A nanobody against a sigma-70 region 2 domain

A phenylalanine on one of the target's helices sat in the middle of this site, between a patch of aromatic and lysine side chains and a polar stretch near the N-terminus. The target was an RNA polymerase sigma-70 region 2 domain-containing protein, possibly a single domain of it. All structures were computed, and every judgment about binding came from a prediction of interface quality, with nothing measured.

Target sequence: MAHHVKNKDLREEIIICKEQDKLTDKALDMFMVMAEKFSNKLTYVYPEDKEDCISFAVMDCYQYWRGYDPEKSQNAFAYYTQIIKNGFAKGWRRLYGNMPKSSKISISQHSIYNL

Starting nanobody: QVQLVESGGGLVQAGGSLRLSCAASGIDFSDYEMAWYRQDPGKQRALVARIDLYGLIKYDDSVKGRFTISRDNAKNTVHLQMNSLKPEDTAVYYCNAYDEDTDRDYWGQGTQVTVSS

A model of the two together, with the target as the first chain:
């Protein structure tokens, strides 16, 4: 199991990505690890829904990664986890947003509804 | 070495507010799950509020709507805003940092909160 992506390591890798104006494979792998670890904190109706939400989150990281400014903030981790959380919220709404309120599934202590 | 230092405790009348702060040296809060615990005499420490690495928050039911945990990334500090304080909120409050990869906890020294009626 991959360890937590350390904030310092992520920040340094994003700086490299900005210098070359392209995500490195390492940065993409870091986004994947972060999304997978976040996904494990939530519950899902079906197993494949987890992978769908991970995909939305990683694709959003790929699309919006340039928005982090290392000169204004030292906390790269928080920046990209916010993108990941938003991606999961988008995935949840796409998967379950049309369900009647009475039929929506009770989520564990960490609910995607509270994003 | 890792140190957590709480501040902001004190004596306040019921209905009042306090803001607890926790500052760290030796760690980057971005890498840790942060929490506030309280301890009553003769009892185990009990969770008051927790904020994980991803910003997911959990509150004890007795403080929901009155207390707010937050993280200040620019200052590497964690706060507990305590509003609408009651005498039963009187306790020693501890800051906690938890590393899930190593299963290691770090604790501050505690700060006393006393709420008078």
């Amino acid at each position: 199991m991959a360890h937590h992506v350390k904030n310092k390591d992520l920040r340094e890798e994003i700086i490299i990505c900005k210098e070359q104006d392209k995500l490195t494979d390492k940065a993409l792998d870091m986004f994947m690890v972060m999304a997978e670890k976040f996904s494990n904190k939530l519950t899902y109706v079906y197993p494949e829904d987890k992978e769908d939400c991970i995909s939305f989150a990683v694709m959003d990281c790929y699309q919006y990664w340039r928005g982090y400014d290392p000169e204004k903030s030292q906390n790269a981790f928080a920046y990209y986890t916010q993108i990941i959380k938003n991606g999961f919220a988008k995935g949840w709404r796409r998967l379950y947003g049309n369900m009647p309120k009475s039929s929506k599934i009770s989520i564990s202590q960490h609910s995607i509804y509270n994003l | 070495q890792v140190q957590l230092v709480e501040s902001g405790g004190g004596l306040v009348q019921a209905g009042g507010s306090l803001r607890l702060s926790c500052a760290a040296s030796g760690i980057d809060f971005s890498d840790y799950e942060m929490a506030w615990y309280r301890q009553d005499p003769g009892k185990q420490r009990a969770l008051v509020a927790r904020i994980d690495l991803y910003g997911l928050i959990k509150y004890d039911d007795s403080v929901k709507g009155r207390f707010t945990i937050s993280r200040d990334n620019a200052k590497n500090t964690v706060h507990l805003q305590m509003n609408s304080l009651k005498p039963e909120d009187t306790a020693v409050y501890y800051c906690n940092a938890y590393d899930e990869d190593t299963d290691r906890d770090y604790w501050g020294q505690g700060t006393q909160v006393t709420v008078s009626s």

Numbering is sequential along each chain and follows no antibody scheme. In the starting model, the nanobody's CDR2 covered that phenylalanine, Phe77, along with the target's Phe38 and Lys41, while CDR1 and CDR3 met the N-terminal stretch. A script chose the substitutions and made each variant from the current lead, initially the starting design.

The first variant combined Ser30→Asp and Tyr54→Phe. Ser30, in CDR1, had rested against target Asn7 and hydrogen-bonded to Asn75. Tyr54, in CDR2, had nestled among target Phe38, Lys41, Phe77 and Thr81, bonding through its hydroxyl to the Met34 backbone and through its own backbone to Lys85. The result was a large predicted loss. No reliable binding position emerged, and this variant alone could not assign the blame.

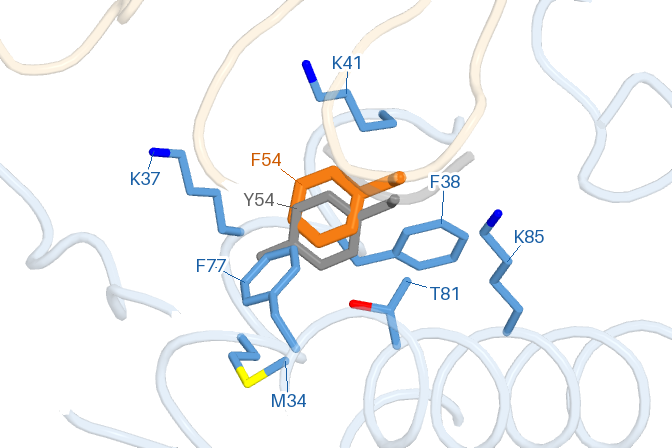
Tyr54→Phe beside target Met34, Phe38 and Phe77, with the old side chain gray, the new one orange and target residues blue. Each close-up shows one of several predicted models, with close polar atoms joined by dashes; only those that persist from model to model count as bonds in the text.

Glu100→Tyr changed a CDR3 residue that had only grazed target Lys37. It scored far below the starting design, and the nanobody could not be placed with confidence. So slight a contact did not explain this, although an acid may have suited the lysine-rich surroundings better than a bulky neutral ring.

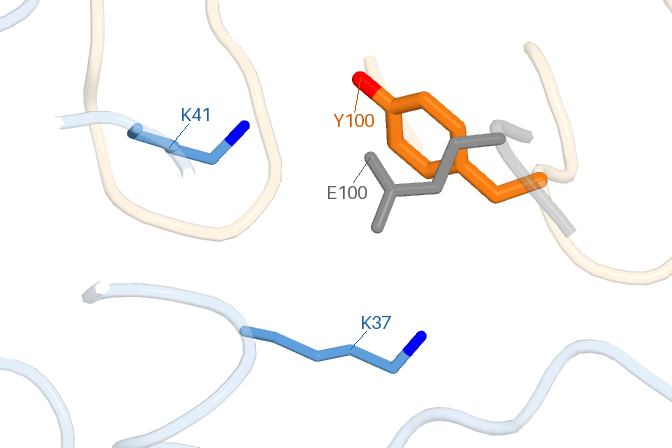
Glu100→Tyr with target Lys37 and Lys41.

Tyr54→Phe was then made alone, removing the hydroxyl that bonded to the backbone of target Met34. This brought a predicted loss. The ring kept its neighbours and added target Lys37, and binder Asp99 and Asp101 formed salt bridges to target Lys6 and Lys37, respectively. However, binder Asp52 no longer packed against target Lys41, nor binder Leu56 against Phe38. The hydroxyl probably helped seat the loop, and the new charge pairs apparently could not make up for it.

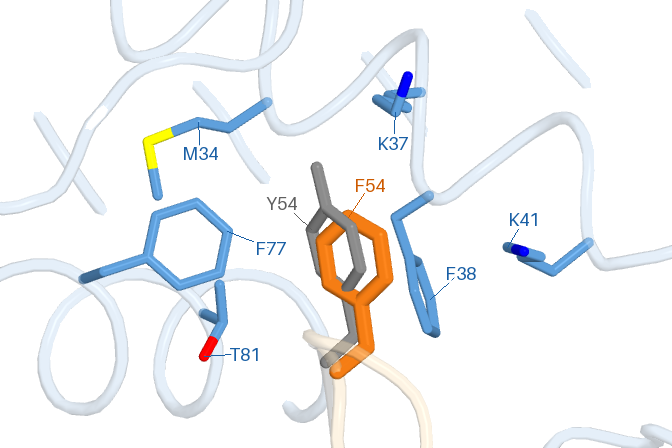
Tyr54→Phe among target Met34, Lys37, Phe38 and Phe77.

Asp52→Gly and Leu56→Ile came together in CDR2, where Asp52 had formed a salt bridge with target Lys41 and Leu56 had leaned on Phe38 and Lys41. The pair scored far below the current lead and yielded no trustworthy complex. The missing charge, a more flexible loop or isoleucine's branching near the backbone could each have contributed.

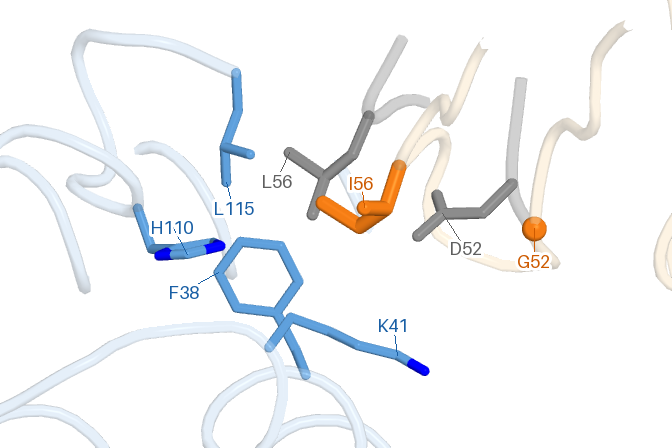
Asp52→Gly and Leu56→Ile near target Phe38, Lys41 and His110.

Next, Asp31→Glu was paired with Asp52→Tyr. In CDR1, Asp31 had touched target His4 and Lys6 and hydrogen-bonded to His4 and the Asn7 backbone; binder Asp52 had paired with target Lys41. A large predicted loss followed, with the docking uncertain. The longer acid may have overreached its partners, while tyrosine could not supply a salt bridge.

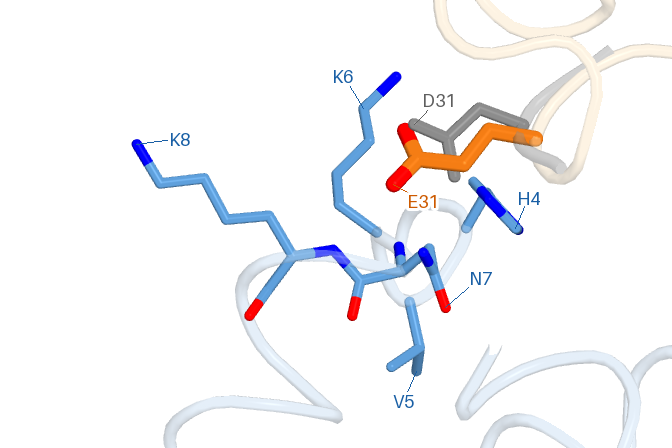
Asp31→Glu laid onto the earlier design's pose, with target His4, Lys6 and Asn7.

Ser30→Asp by itself put a charge where the serine had met target Asn7 and Asn75. It scored far below the current lead, without a well-defined binding mode. In this background, the site may have been unable to offset the cost of stripping water from a carboxylate.

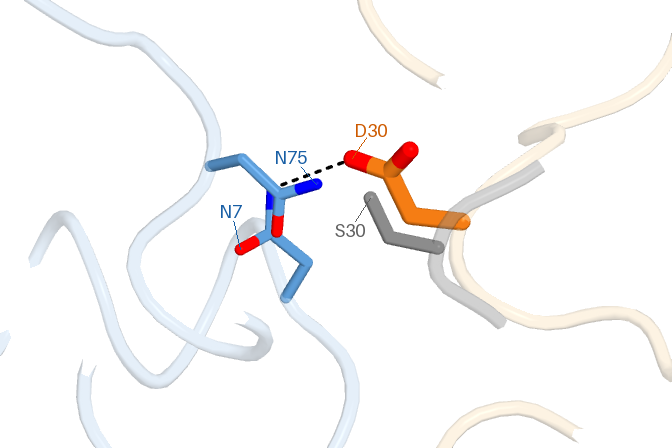
Ser30→Asp beside target Asn7 and Asn75.

Leu53→Gly and Tyr54→Ile altered adjacent CDR2 residues. Leu53 had lain against target His4 and Phe77, and Tyr54 against both Phe38 and Phe77. The predicted loss was large, and no convincing arrangement remained. Losing a whole side chain and an aromatic ring plausibly left too little to cover these phenylalanines.

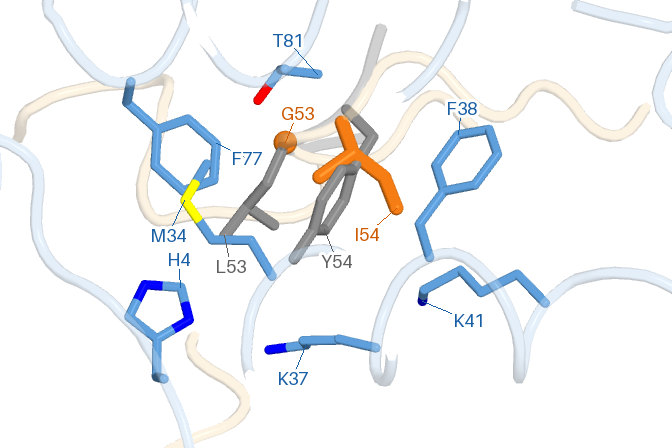
Leu53→Gly and Tyr54→Ile with target His4, Phe38 and Phe77.

Ser30→His and Tyr54→Arg replaced the binder's hydrogen-bond partners for target Asn75 and the Met34 backbone. This variant fell far below the current lead, its orientation unresolved. Arginine seemed a poor match for a pocket flanked by lysines, though the larger residue at position 30 could also have been responsible.

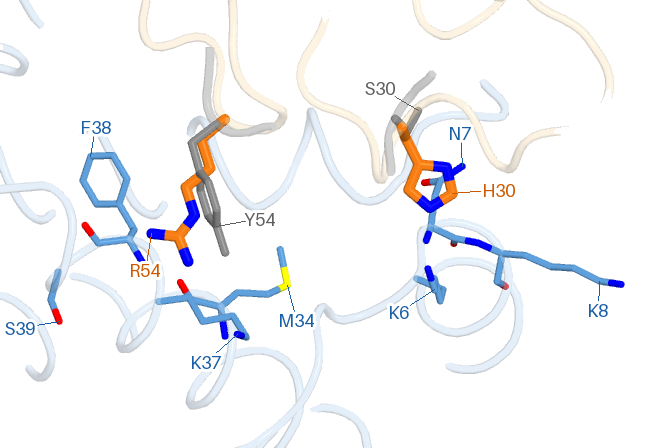
Ser30→His and Tyr54→Arg laid onto the earlier design's pose, with target Asn7, Met34 and Phe38.

Tyr54→Glu and Leu56→Phe changed residues that had both packed against target Phe38 and Lys41. The outcome was a large predicted loss, with no dependable interface to inspect. Despite the nearby lysines, glutamate probably fitted poorly against aromatic rings, and phenylalanine may have crowded the leucine's place.

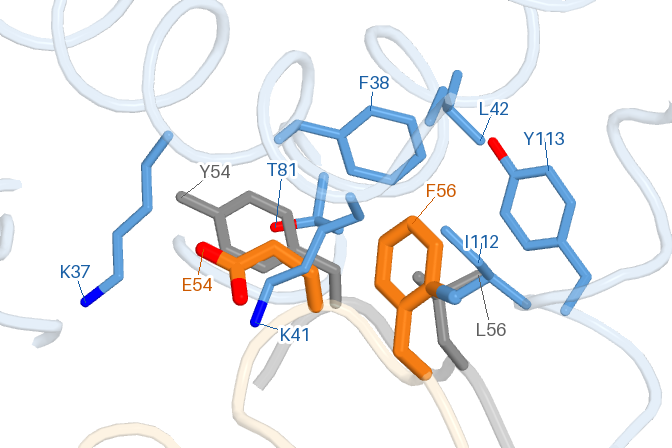
Tyr54→Glu and Leu56→Phe near target Phe38, Lys41 and Leu42.

Tyr54→His put a smaller, more polar ring where tyrosine had contacted target Phe38 and Phe77 and reached Met34. It scored far below the current lead, and its placement was doubtful. Since phenylalanine had cost less, a six-membered hydrophobic ring appeared to provide much of the fit, with the hydroxyl adding to it.

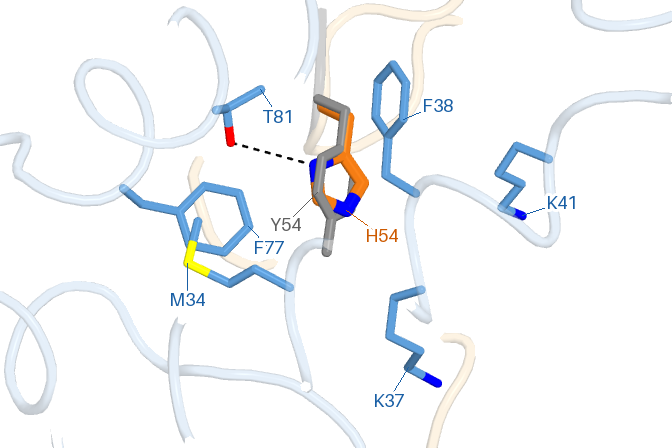
Tyr54→His among target Met34, Phe38, Phe77 and Thr81.

Ser30→Asp was next combined with Leu53→Arg. The serine had contacted target Asn7 and Asn75, and the leucine His4 and Phe77. This gave a predicted gain, and both substitutions were carried forward in the current lead. Asp30 lay against target Asn7, Asn75 and Phe77, while Arg53 kept contact with Phe77 and hydrogen-bonded to the Val5 backbone. Binder Asp28 gained packing against target Asn7, and binder Asp99 a salt bridge to Lys6; binder Asp31 let go of target His4, and binder Asp101 of His3. Because Asp30 alone had been so costly, the arginine evidently changed its setting, perhaps by balancing its charge while anchoring the target backbone. Arg53 was never tried alone, so whether Asp30 helped or was merely tolerated remained open.

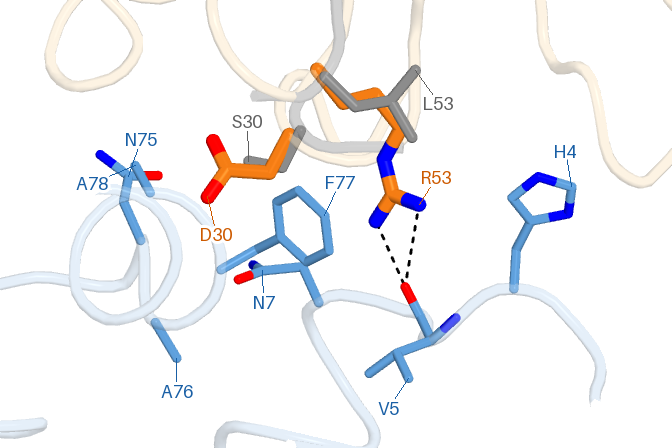
Ser30→Asp and Leu53→Arg with target Val5, Asn7, Asn75 and Phe77.

Gly55→Pro stiffened CDR2 at a residue that had just brushed target Lys85. The variant scored below the current lead. The proline's backbone hydrogen-bonded to Lys85, and the nanobody shifted, adding bonds from its Asp30 to target Asn7 and from its Tyr54 backbone to Thr81. Meanwhile binder Asp28 lost target Asn7, and binder Asp30 lost Asn75. Constraining CDR2 probably moved CDR1 out of its preferred position.

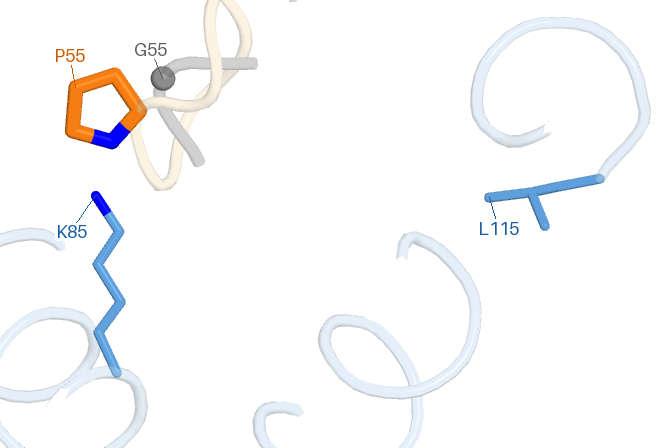
Gly55→Pro near target Lys85 and Leu115.

Asp31→Ser shortened and neutralized a side chain that had packed against target Lys6 and bonded to the Asn7 backbone. A large predicted loss resulted. Serine hardly reached Lys6, binder Asp28 came away from target Asn7, and binder Asp30 from Asn75, although binder Glu100 gained a salt bridge to target Lys41. Asp31 therefore seemed to hold its CDR1 neighbours in place.

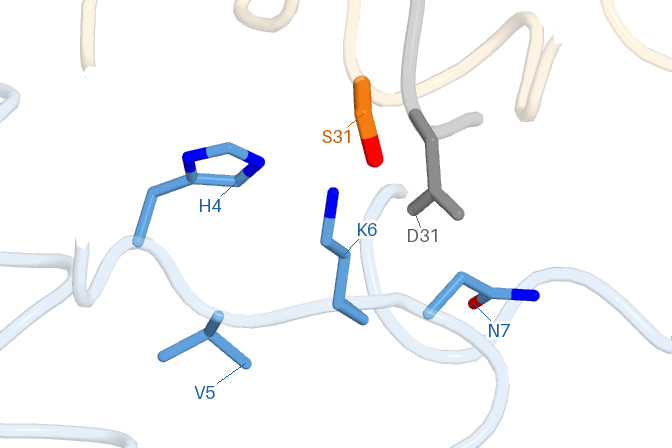
Asp31→Ser beside target His4, Val5, Lys6 and Asn7.

Tyr54→Gln was made with Glu100→Ser. The tyrosine had occupied the pocket by target Phe38, and in the current lead Glu100 touched and hydrogen-bonded to target His4. The variant scored far below that lead, with no settled docking. Glutamine could offer hydrogen bonds but no ring, and serine was probably too short for His4; their effects could not be separated.

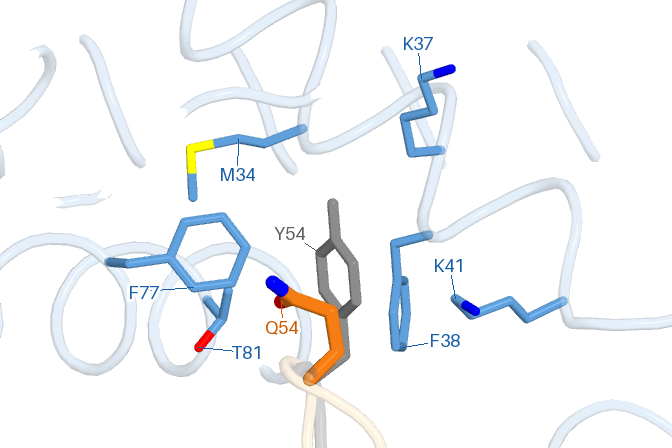
Tyr54→Gln laid onto the earlier design's pose, with target Met34, Phe38 and Phe77.

Asp52→Ser and Tyr54→His changed the acid paired with target Lys41 and the ring packed beside it. The predicted loss was large, leaving the complex poorly defined. This agreed with the earlier result for histidine alone, and removing the salt bridge may have compounded it.

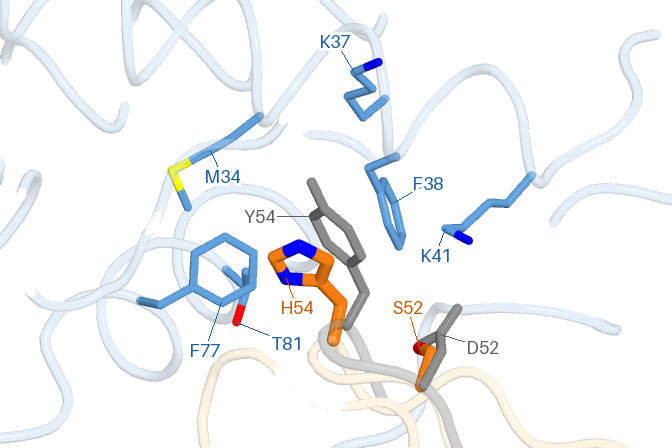
Asp52→Ser and Tyr54→His laid onto the earlier design's pose, with target Phe38, Lys41 and Phe77.

Asp31→Arg and Asp101→Gly replaced acids around target Lys6. Asp31 had also bonded to the target's Asn7 backbone, while Asp101, in CDR3, had formed a salt bridge with Lys6 and touched His4. Together they scored far below the current lead, and no credible binding geometry was found. Removing both acids and adding a positive charge likely made this surface unwelcoming to the lysine.

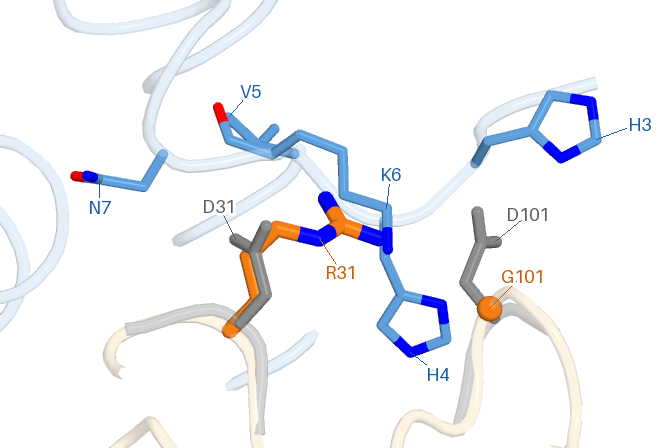
Asp31→Arg and Asp101→Gly laid onto the earlier design's pose, with target His4, Lys6 and Asn7.

Asp105→Asn neutralized a CDR3 residue that had made no lasting contact with the target. It scored above the current lead and was kept. The asparagine had no consistent target partner either, so the contacts did not explain the gain. An effect on loop shape or overall charge was possible.

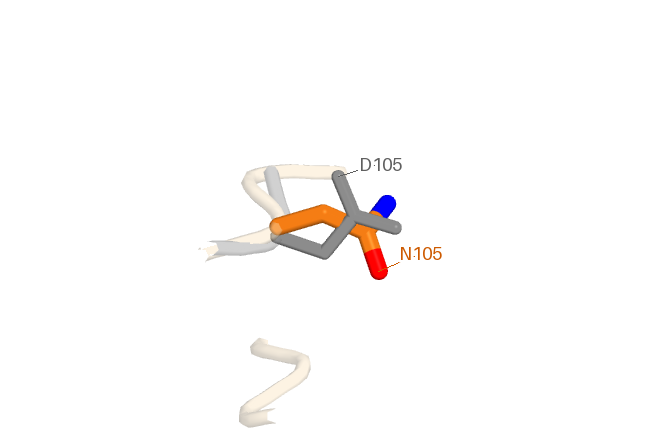
Asp105→Asn, with no target residue close enough to be drawn.

Arg53→Ser came with Leu56→Gln. The arginine had engaged target Phe77 and the Val5 backbone, and the leucine Phe38 and Lys41. This produced a large predicted loss, and the nanobody's position became uncertain. Serine presumably lacked the reach for Val5, and glutamine offered Phe38 a more polar surface, but neither was tested alone.

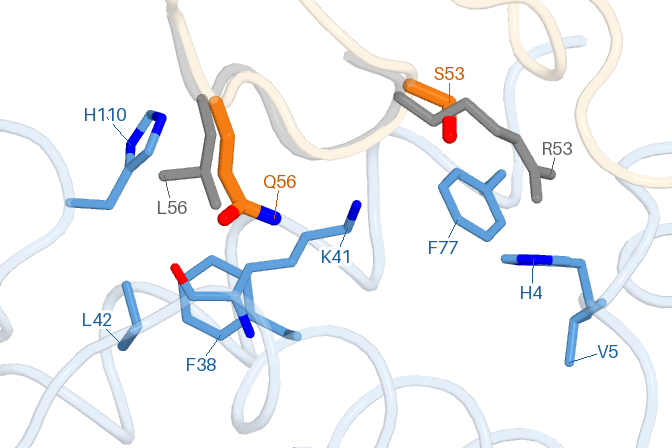
Arg53→Ser and Leu56→Gln laid onto the earlier design's pose, with target Val5, Phe38 and Phe77.

The best design overall carried Ser30→Asp, Leu53→Arg and Asp105→Asn. It scored far above the start, with a confidently predicted interface. In its model, binder Asp30 also hydrogen-bonded to target Asn75 and the Ala78 backbone, and the backbone of framework Asn73 bonded to target Asn75.

Final sequence: QVQLVESGGGLVQAGGSLRLSCAASGIDFDDYEMAWYRQDPGKQRALVARIDRYGLIKYDDSVKGRFTISRDNAKNTVHLQMNSLKPEDTAVYYCNAYDEDTDRNYWGQGTQVTVSS

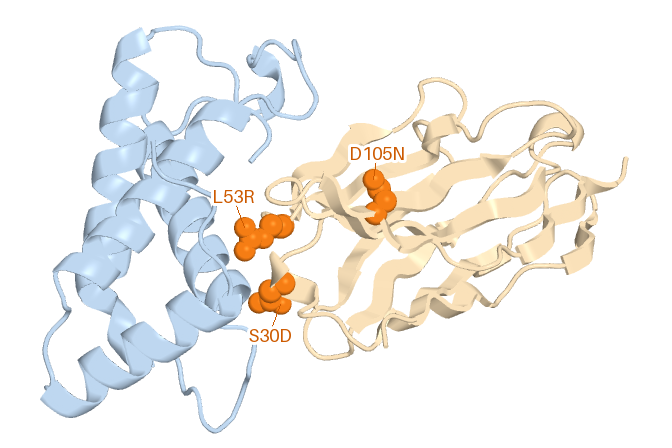
The whole final complex, with the target pale blue, the binder pale orange and side chains that differ from the start as orange spheres.

The predictions favored a binder with tyrosine at position 54, its ring against target Phe38 and Phe77 and its hydroxyl on the Met34 backbone. They also favored aspartate at 31 for target Lys6 and the Asn7 backbone, and arginine at 53, reaching the target's Val5 backbone, together with aspartate at 30. Around these, the favored design kept Leu56 against target Phe38, Asp52 opposite target Lys41, and acids at 99 to 101 facing target His4 and Lys6, though the evidence there came mostly from contacts and paired substitutions. Away from the interface, asparagine was preferred to aspartate at 105. The changes to avoid, by these predictions, were replacing Tyr54, putting proline at 55, introducing Asp30 without Arg53, and removing the acids that faced the target's lysines.